# Fitting a nanobody to a helical patch on a restriction endonuclease

A surface that mixes greasy side chains with charged ones poses a chemical dilemma: a binder must shield the former from water without burying the latter unpaired. Here that surface belongs to a restriction endonuclease from unclassified Eubacteriales, possibly a single domain of it, and the binder is a nanobody.

Target sequence: MDGREFERFCAMLLQKNGFTKVQLTQASGDQGVDILAEKGGVQYAIQCKCYSSDLGNTPVQEVNAGRMIYGRHVGVVMTNRYFTRGAKEAAAQTNVLLWDRDTMKDFMRNI

Starting nanobody: QVQLQESGGGLVQPGGSLRLSCAASGTTFNSDLTGWYRQAPGKERELVASIFDPDIASYAESVEGRFTISRDNVKNTLYLQMNSLKPEDTAMYYCRDFYTDSWGQGTQVTVSS

In silico complex, binder last:
């Protein structure tokens, strides 16, 4: 699966789930943020990861730094997999939400 | 322009199974996102299942655990395996390619004793 295709899929899911001002950032390396979006007055900075295994804490740290650079309220890691305990612990200490495979399946119900 | 053709519908008893197929012609499926909708008489068309790439599939609550969506990119075909069918599953079933917003003509599924 192409990482850019996964990012476009995630953006479409957000649009169908009530997010507005959904914007893809520049390709790869853009401060750990792939998508900018808003919902209910909250501004999101989102990193999309399409991996073959569960995600550790590194994407959480990356998007948290990236959300601060983009001046956003909340960071998010979206993935087609699940998160390790370490990732969950890191997210609990930051303004980062973890949207795993099950969350993505819920979003897909509204397309 | 992609042309979509559903097949595999029919009359089946409650508890039975059917496998729907959706063949793409004219070109391949143009997106990684494809799905099945259904429309019962007097009701609006509803999403039954969708699949992004072979990796992620999503289902309506009413069919989860009973239906399985799959895709064969070599045969350029989308499938819906329907098990434990109920009278409530009676509907015209349509496939969709979300990229082109293309729809098939539909295949009728009727579940009755």

All structures and binding effects here come from calculation, with none measured. Numbering runs sequentially along each chain, without an antibody scheme. Every replacement is in the nanobody, and each variant is built on and compared with the reference, the best design so far.

## Phe52Gly

Phe52, in CDR2, rests against target Met1, Phe6 and Phe9. With glycine here, computed binding drops sharply. No reliable pose emerges, plausibly because losing the ring leaves a hydrophobic patch uncovered.

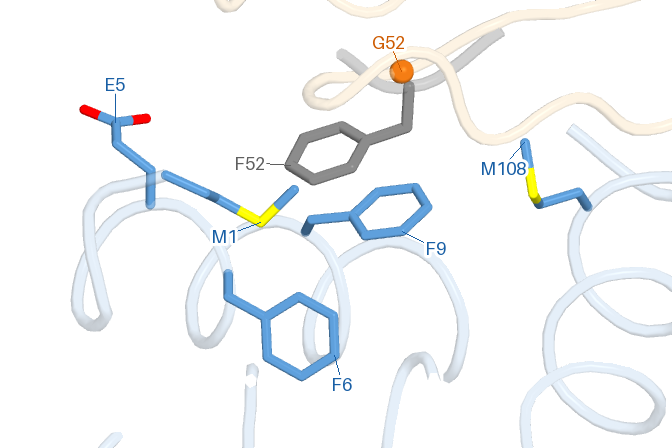
Phe52Gly overlaid on the earlier pose near target Met1, Phe6 and Phe9, with the old side chain gray, the new orange and target residues blue. Here and below, any dashes link polar atoms that lie close in one sampled model; the description keeps to bonds found in a majority of the models.

## Ser50Phe, Ile56His and Tyr59Trp

In CDR2, Ser50 grazes target Met108 and Ile111, Ile56 lies against Arg101, Lys105 and Met108, and Tyr59 forms a backbone hydrogen bond with Arg109. The variant scores far below the reference. Its placement is uncertain; the larger rings may crowd the interface.

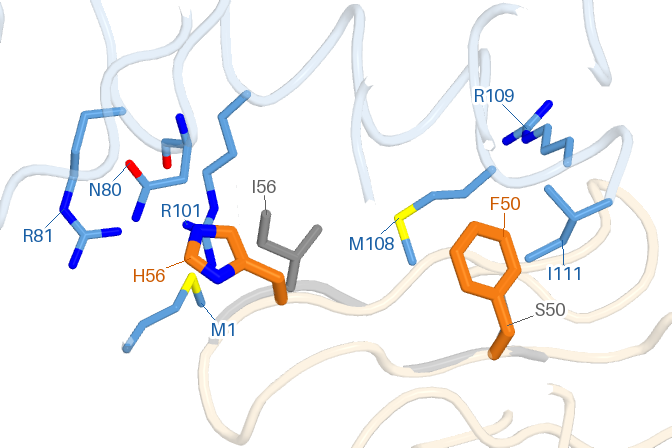
Ile56His and Ser50Phe overlaid on the earlier pose near target Arg101, Met108 and Ile111.

## Asp55Pro

Asp55, in CDR2, forms salt bridges with target Arg81 and Arg101, plus a backbone hydrogen bond to the latter. Proline is predicted to bind more weakly. The pose becomes doubtful, perhaps because proline removes the charge and constrains the loop.

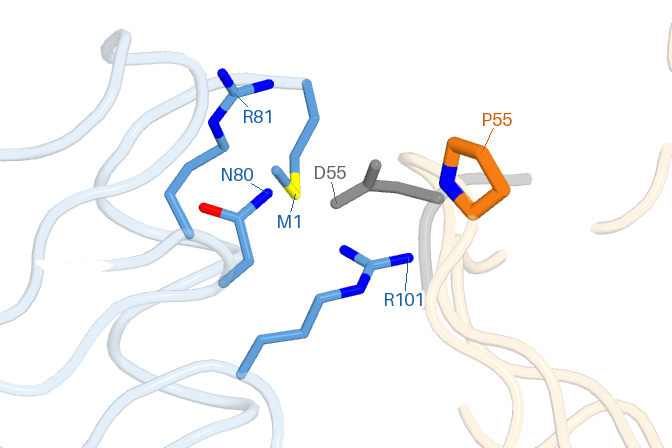
Asp55Pro near target Arg81 and Arg101.

## Asp55Thr and Ile56His

These neighbors both meet target Arg101, Asp55 through charge and Ile56 through packing. The calculation strongly disfavors replacing them this way. No dependable complex results, and either the lost charge or the more polar histidine could be responsible.

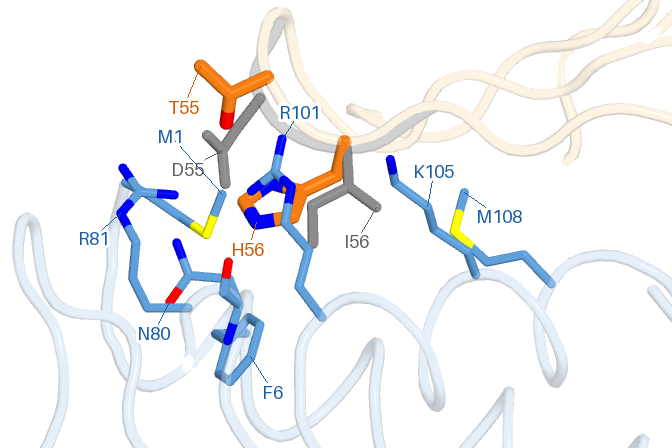
Ile56His and Asp55Thr overlaid on the earlier pose near target Arg81, Arg101 and Met108.

## Leu33Asp

Leu33, in CDR1, nestles among target Phe9, Met12 and Ile111. Aspartate scores far below it. The model finds no convincing arrangement, consistent with the cost of pulling a carboxylate out of water into a nonpolar setting.

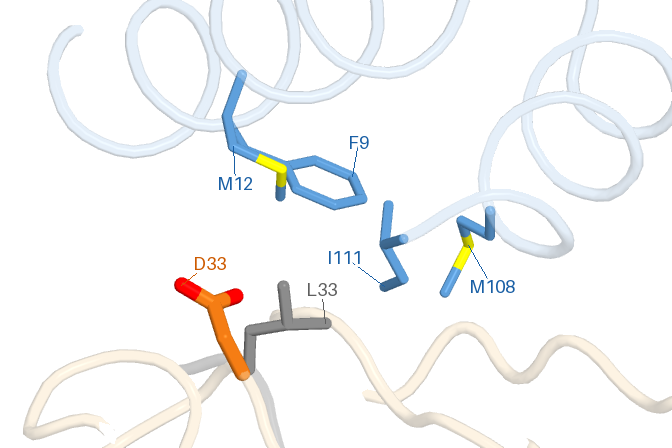
Leu33Asp overlaid on the earlier pose near target Phe9, Met12 and Ile111.

## Ile56Leu

Ile56 contacts target Arg101, Lys105 and Met108. With its isomer leucine, computed binding goes up. Leu56 keeps those partners and adds target Phe9 and Met104, suggesting that branching farther from the backbone lets it reach deeper. This variant becomes the reference.

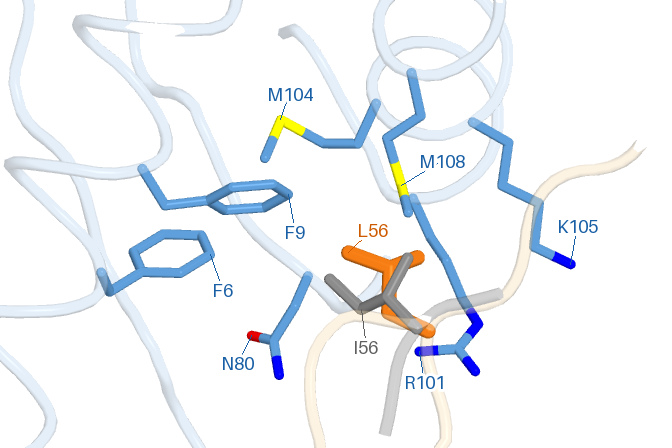
Ile56Leu among target Phe9, Arg101, Met104, Lys105 and Met108.

## Asp32Trp, Phe52Tyr and Ser58Ala

Asp32, in CDR1, sits near the like-charged target Glu5. Phe52 covers target Phe6 and Phe9, while Ser58, in CDR2, touches Lys105 and Met108 and hydrogen-bonds to the Lys105 backbone. The variant scores below the reference. Trp32 hydrogen-bonds to target Glu5 and Tyr52 adds Met1, but Ala58 loses its hydrogen bond. Easing a repulsion evidently does not guarantee a net gain.

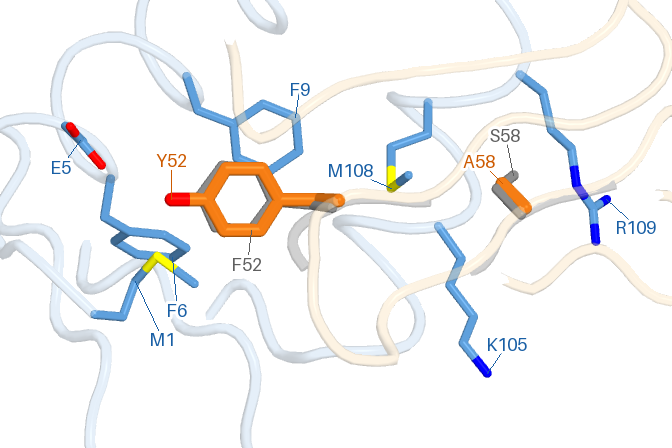
Phe52Tyr and Ser58Ala near target Phe6, Phe9, Lys105 and Met108.

## Leu33Tyr, Ile51Trp and Asp55Tyr

Leu33 contacts target Phe9 and Ile111, Ile51 of CDR2 skims Met108, and Asp55 pairs with Arg101. Computed binding falls steeply. The pose is unresolved, with added bulk and the lost charge both possible causes.

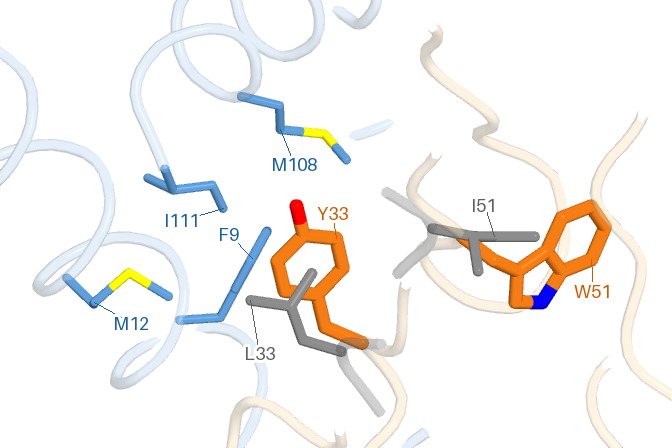
Leu33Tyr and Ile51Trp near target Phe9, Met108 and Ile111.

## Ala57Ile and Ser58Val

Ala57, in CDR2, brushes target Lys105 and Met108, which Ser58 contacts more fully. The pair is predicted to bind much more weakly. Val58 gives up serine's hydrogen bond but reaches target Arg109, while Ile57 only grazes Lys105. In the framework, Glu64 loses its salt bridge to target Arg109 and Leu47 its contact with Ile111, which may contribute.

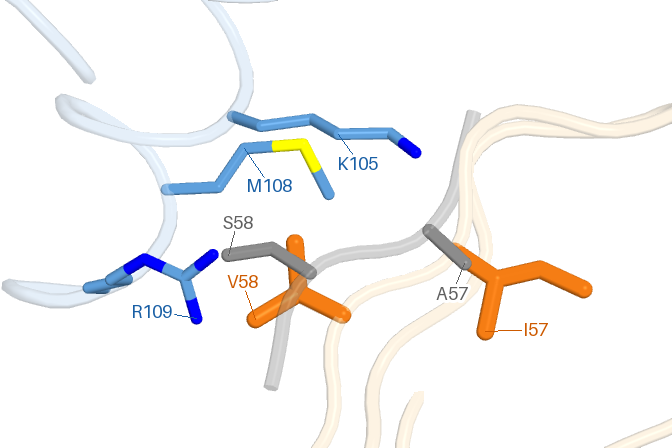
Ser58Val and Ala57Ile beside target Lys105, Met108 and Arg109.

## Ser31Gly, Ala57Ile and Ser58Val

The same pair at target Lys105 and Met108 now comes with a replacement of Ser31, a CDR1 residue without a steady partner. This combination scores above the reference, and all three replacements are carried forward.

Gly31 just reaches target Glu5, and Val58 again meets Arg109. Asp32 no longer crowds Glu5, and Leu33 gains target Met12, although Leu47 loses its packing. Only Gly31 separates this variant from the previous one. Its own contact hardly explains the reversal, but its flexibility may let CDR1 settle differently.

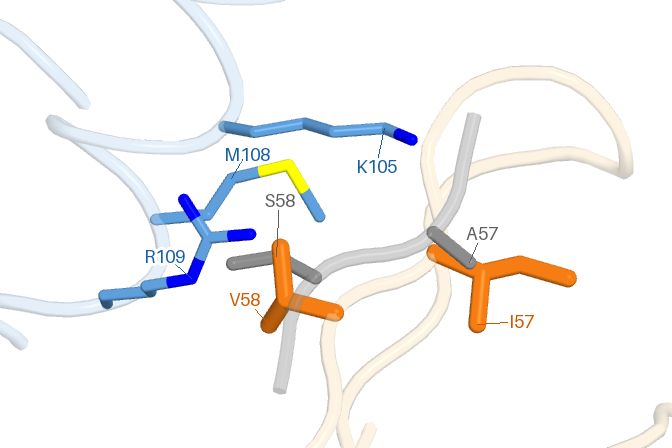
Ser58Val and Ala57Ile near target Lys105, Met108 and Arg109.

## Ile57Gly and Phe98Met

Ile57 lightly touches target Lys105 and Met108, and Phe98, in CDR3, leans on Met12 and Ile111. The variant is heavily disfavored by the calculation. It has no trustworthy pose, so a loosened CDR2 cannot be distinguished from a poorly fitting methionine.

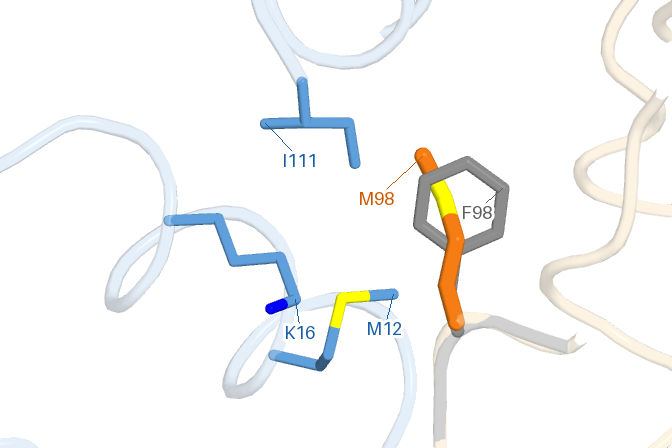
Phe98Met overlaid on the earlier pose near target Met12, Lys16 and Ile111.

## Gly31Phe, Phe52Ile and Ile57Asn

Gly31 and Ile57 make only glancing contacts, whereas Phe52 covers target Met1, Phe6 and Phe9. Computed binding goes far down. Docking is uncertain; losing the flat ring is one possible cause, and losing glycine's flexibility another.

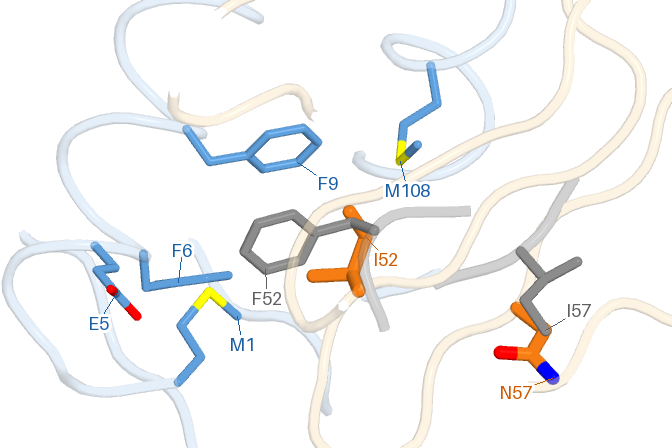
Phe52Ile and Ile57Asn near target Phe6, Phe9 and Met108.

## Tyr59Trp, Phe98Leu and Tyr99Asp

Tyr59 now has no steady partner, and Phe98 contacts target Met12 and Ile111. Tyr99, in CDR3, lies against target Arg8 and Met12 and hydrogen-bonds to the Phe9 backbone. The result scores far below the reference. No clear pose remains. Aspartate beside target Met12 is a plausible liability, though it is not tested alone.

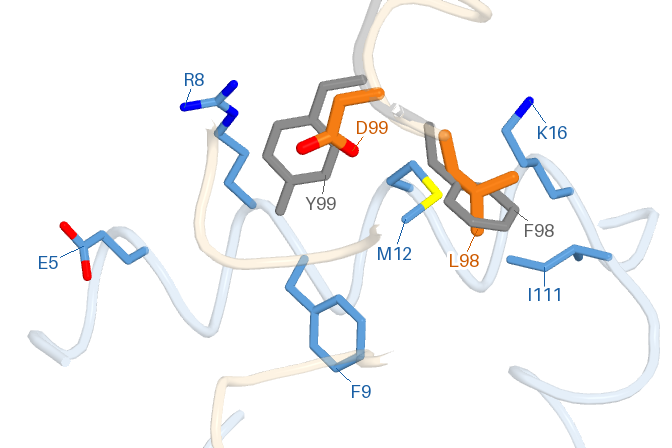
Tyr99Asp and Phe98Leu overlaid on the earlier pose near target Arg8, Phe9, Met12 and Ile111.

## Leu33Ala, Phe52Tyr and Asp55Glu

Leu33 touches target Phe9 and Met12, Phe52 covers Met1, Phe6 and Phe9, and Asp55 pairs with Arg101. The variant is predicted to bind more weakly. Tyr52 keeps the ring's partners and Glu55 adds a salt bridge to target Arg81. However, Ala33 and Tyr99 both lose target Met12, and Tyr99 its backbone hydrogen bond, losses that may outweigh the extra charge pairing.

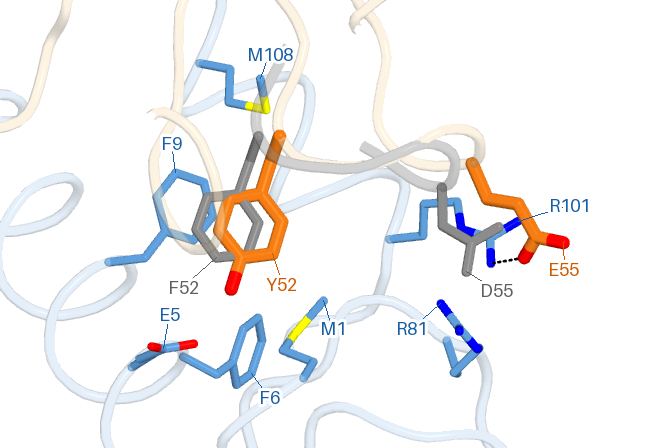
Phe52Tyr and Asp55Glu near target Phe6, Phe9, Arg81 and Arg101.

## Ser50Leu, Leu56Ile and Phe98Asp

Ser50 skims target Met108, Leu56 contacts Phe9, Asn80 and Met108, and Phe98 meets Met12 and Ile111. The calculation strongly disfavors this set, and its placement is unreliable. It undoes the leucine gain and puts a charge against nonpolar residues; either could hurt.

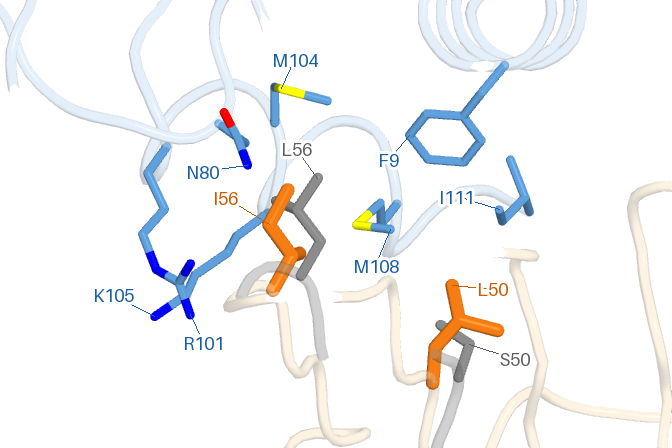
Leu56Ile and Ser50Leu near target Phe9, Met104 and Met108.

## Asp32His and Phe98Val

Asp32 now lacks a steady contact, while Phe98 rests on target Met12 and Ile111. The variant is predicted to bind more tightly and becomes the reference. His32 finds no stable partner, and Val98 keeps both of phenylalanine's. Framework Tyr37 and Leu47 gain packing against target Ile111 and Arg109, respectively, while Phe52 loses Phe6. The smaller valine may let the framework approach, but neither replacement can be credited alone.

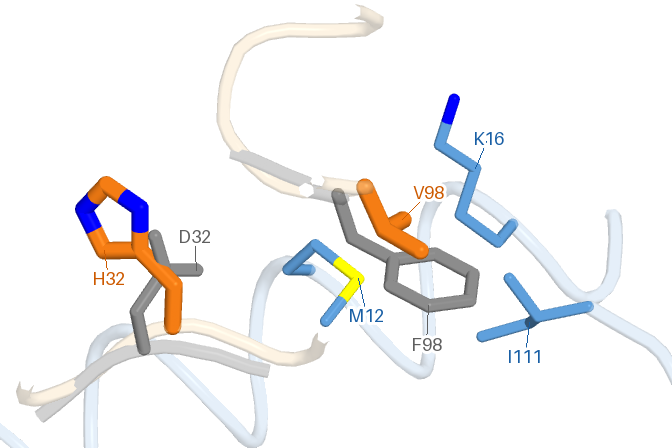
Phe98Val and Asp32His with target Met12, Lys16 and Ile111.

## Gly31Leu and Phe52Ser

Gly31 grazes target Glu5, and Phe52 lies against Phe9. Computed binding declines greatly. Leu31 has no steady partner, and Ser52 still touches target Phe9, though presumably covering less of it. Reduced flexibility at position 31 could also matter.

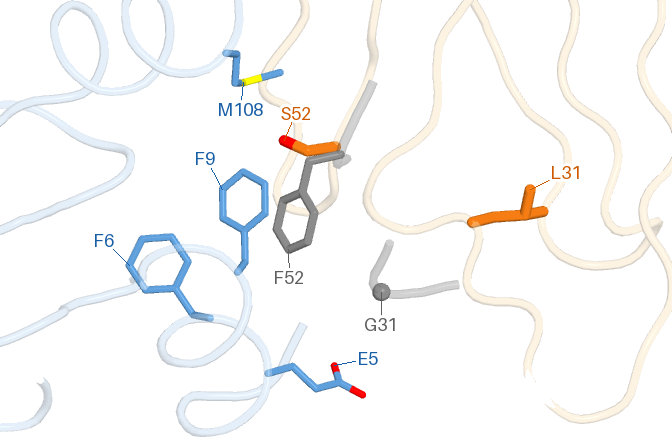
Phe52Ser and Gly31Leu near target Glu5, Phe6 and Phe9.

## Phe29Leu

Phe29, in CDR1, makes no lasting contact with the target. Leucine scores about level with it and likewise stays clear, as expected away from the interface. The reference keeps phenylalanine.

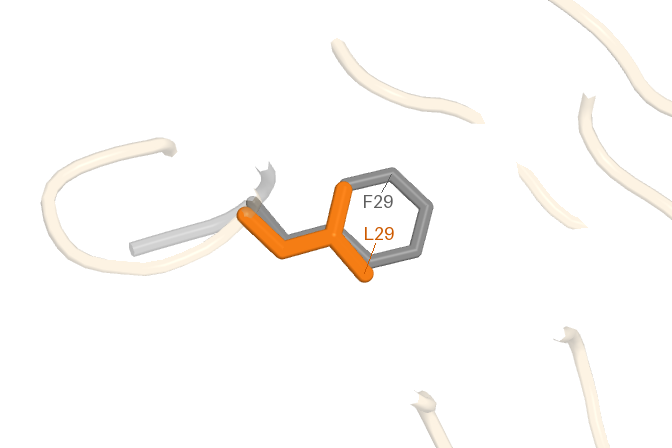
Phe29Leu, with no target residue close enough to be drawn.

## What this target wants from a binder

The best design carries Ser31Gly, Asp32His, Ile56Leu, Ala57Ile, Ser58Val and Phe98Val. It scores far above the start, with a confidently modelled interface.

Final nanobody: QVQLQESGGGLVQPGGSLRLSCAASGTTFNGHLTGWYRQAPGKERELVASIFDPDLIVYAESVEGRFTISRDNVKNTLYLQMNSLKPEDTAMYYCRDVYTDSWGQGTQVTVSS

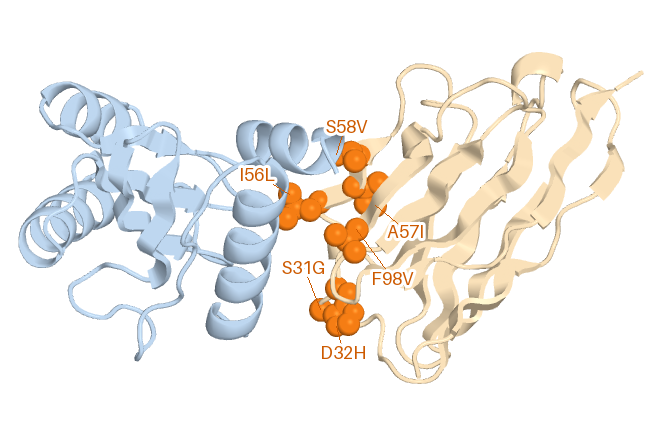
The final complex, with the target pale blue, the binder pale orange and side chains that differ from the start as orange spheres.

The predictions favor nonpolar coverage of target Phe9, Met12, Met104, Met108 and Ile111. Single replacements support leucine at binder positions 33 and 56, phenylalanine at 52, and aspartate over proline at 55, beside target Arg101. Valines at 58 and 98 and glycine at 31 are favored in combination with other replacements. The framework helps too, with Leu47 against target Arg109 and Tyr37 hydrogen-bonded to the Ile111 backbone. Binder Arg96 also bonds to that backbone, although it sits near the like-charged target Lys16.

The calculations argue against putting charge into the hydrophobic patch, stripping the ring from position 52, or adding several bulky aromatics at once. They also caution against trading nonpolar packing for an extra salt bridge, and against judging a replacement apart from the changes that accompany it.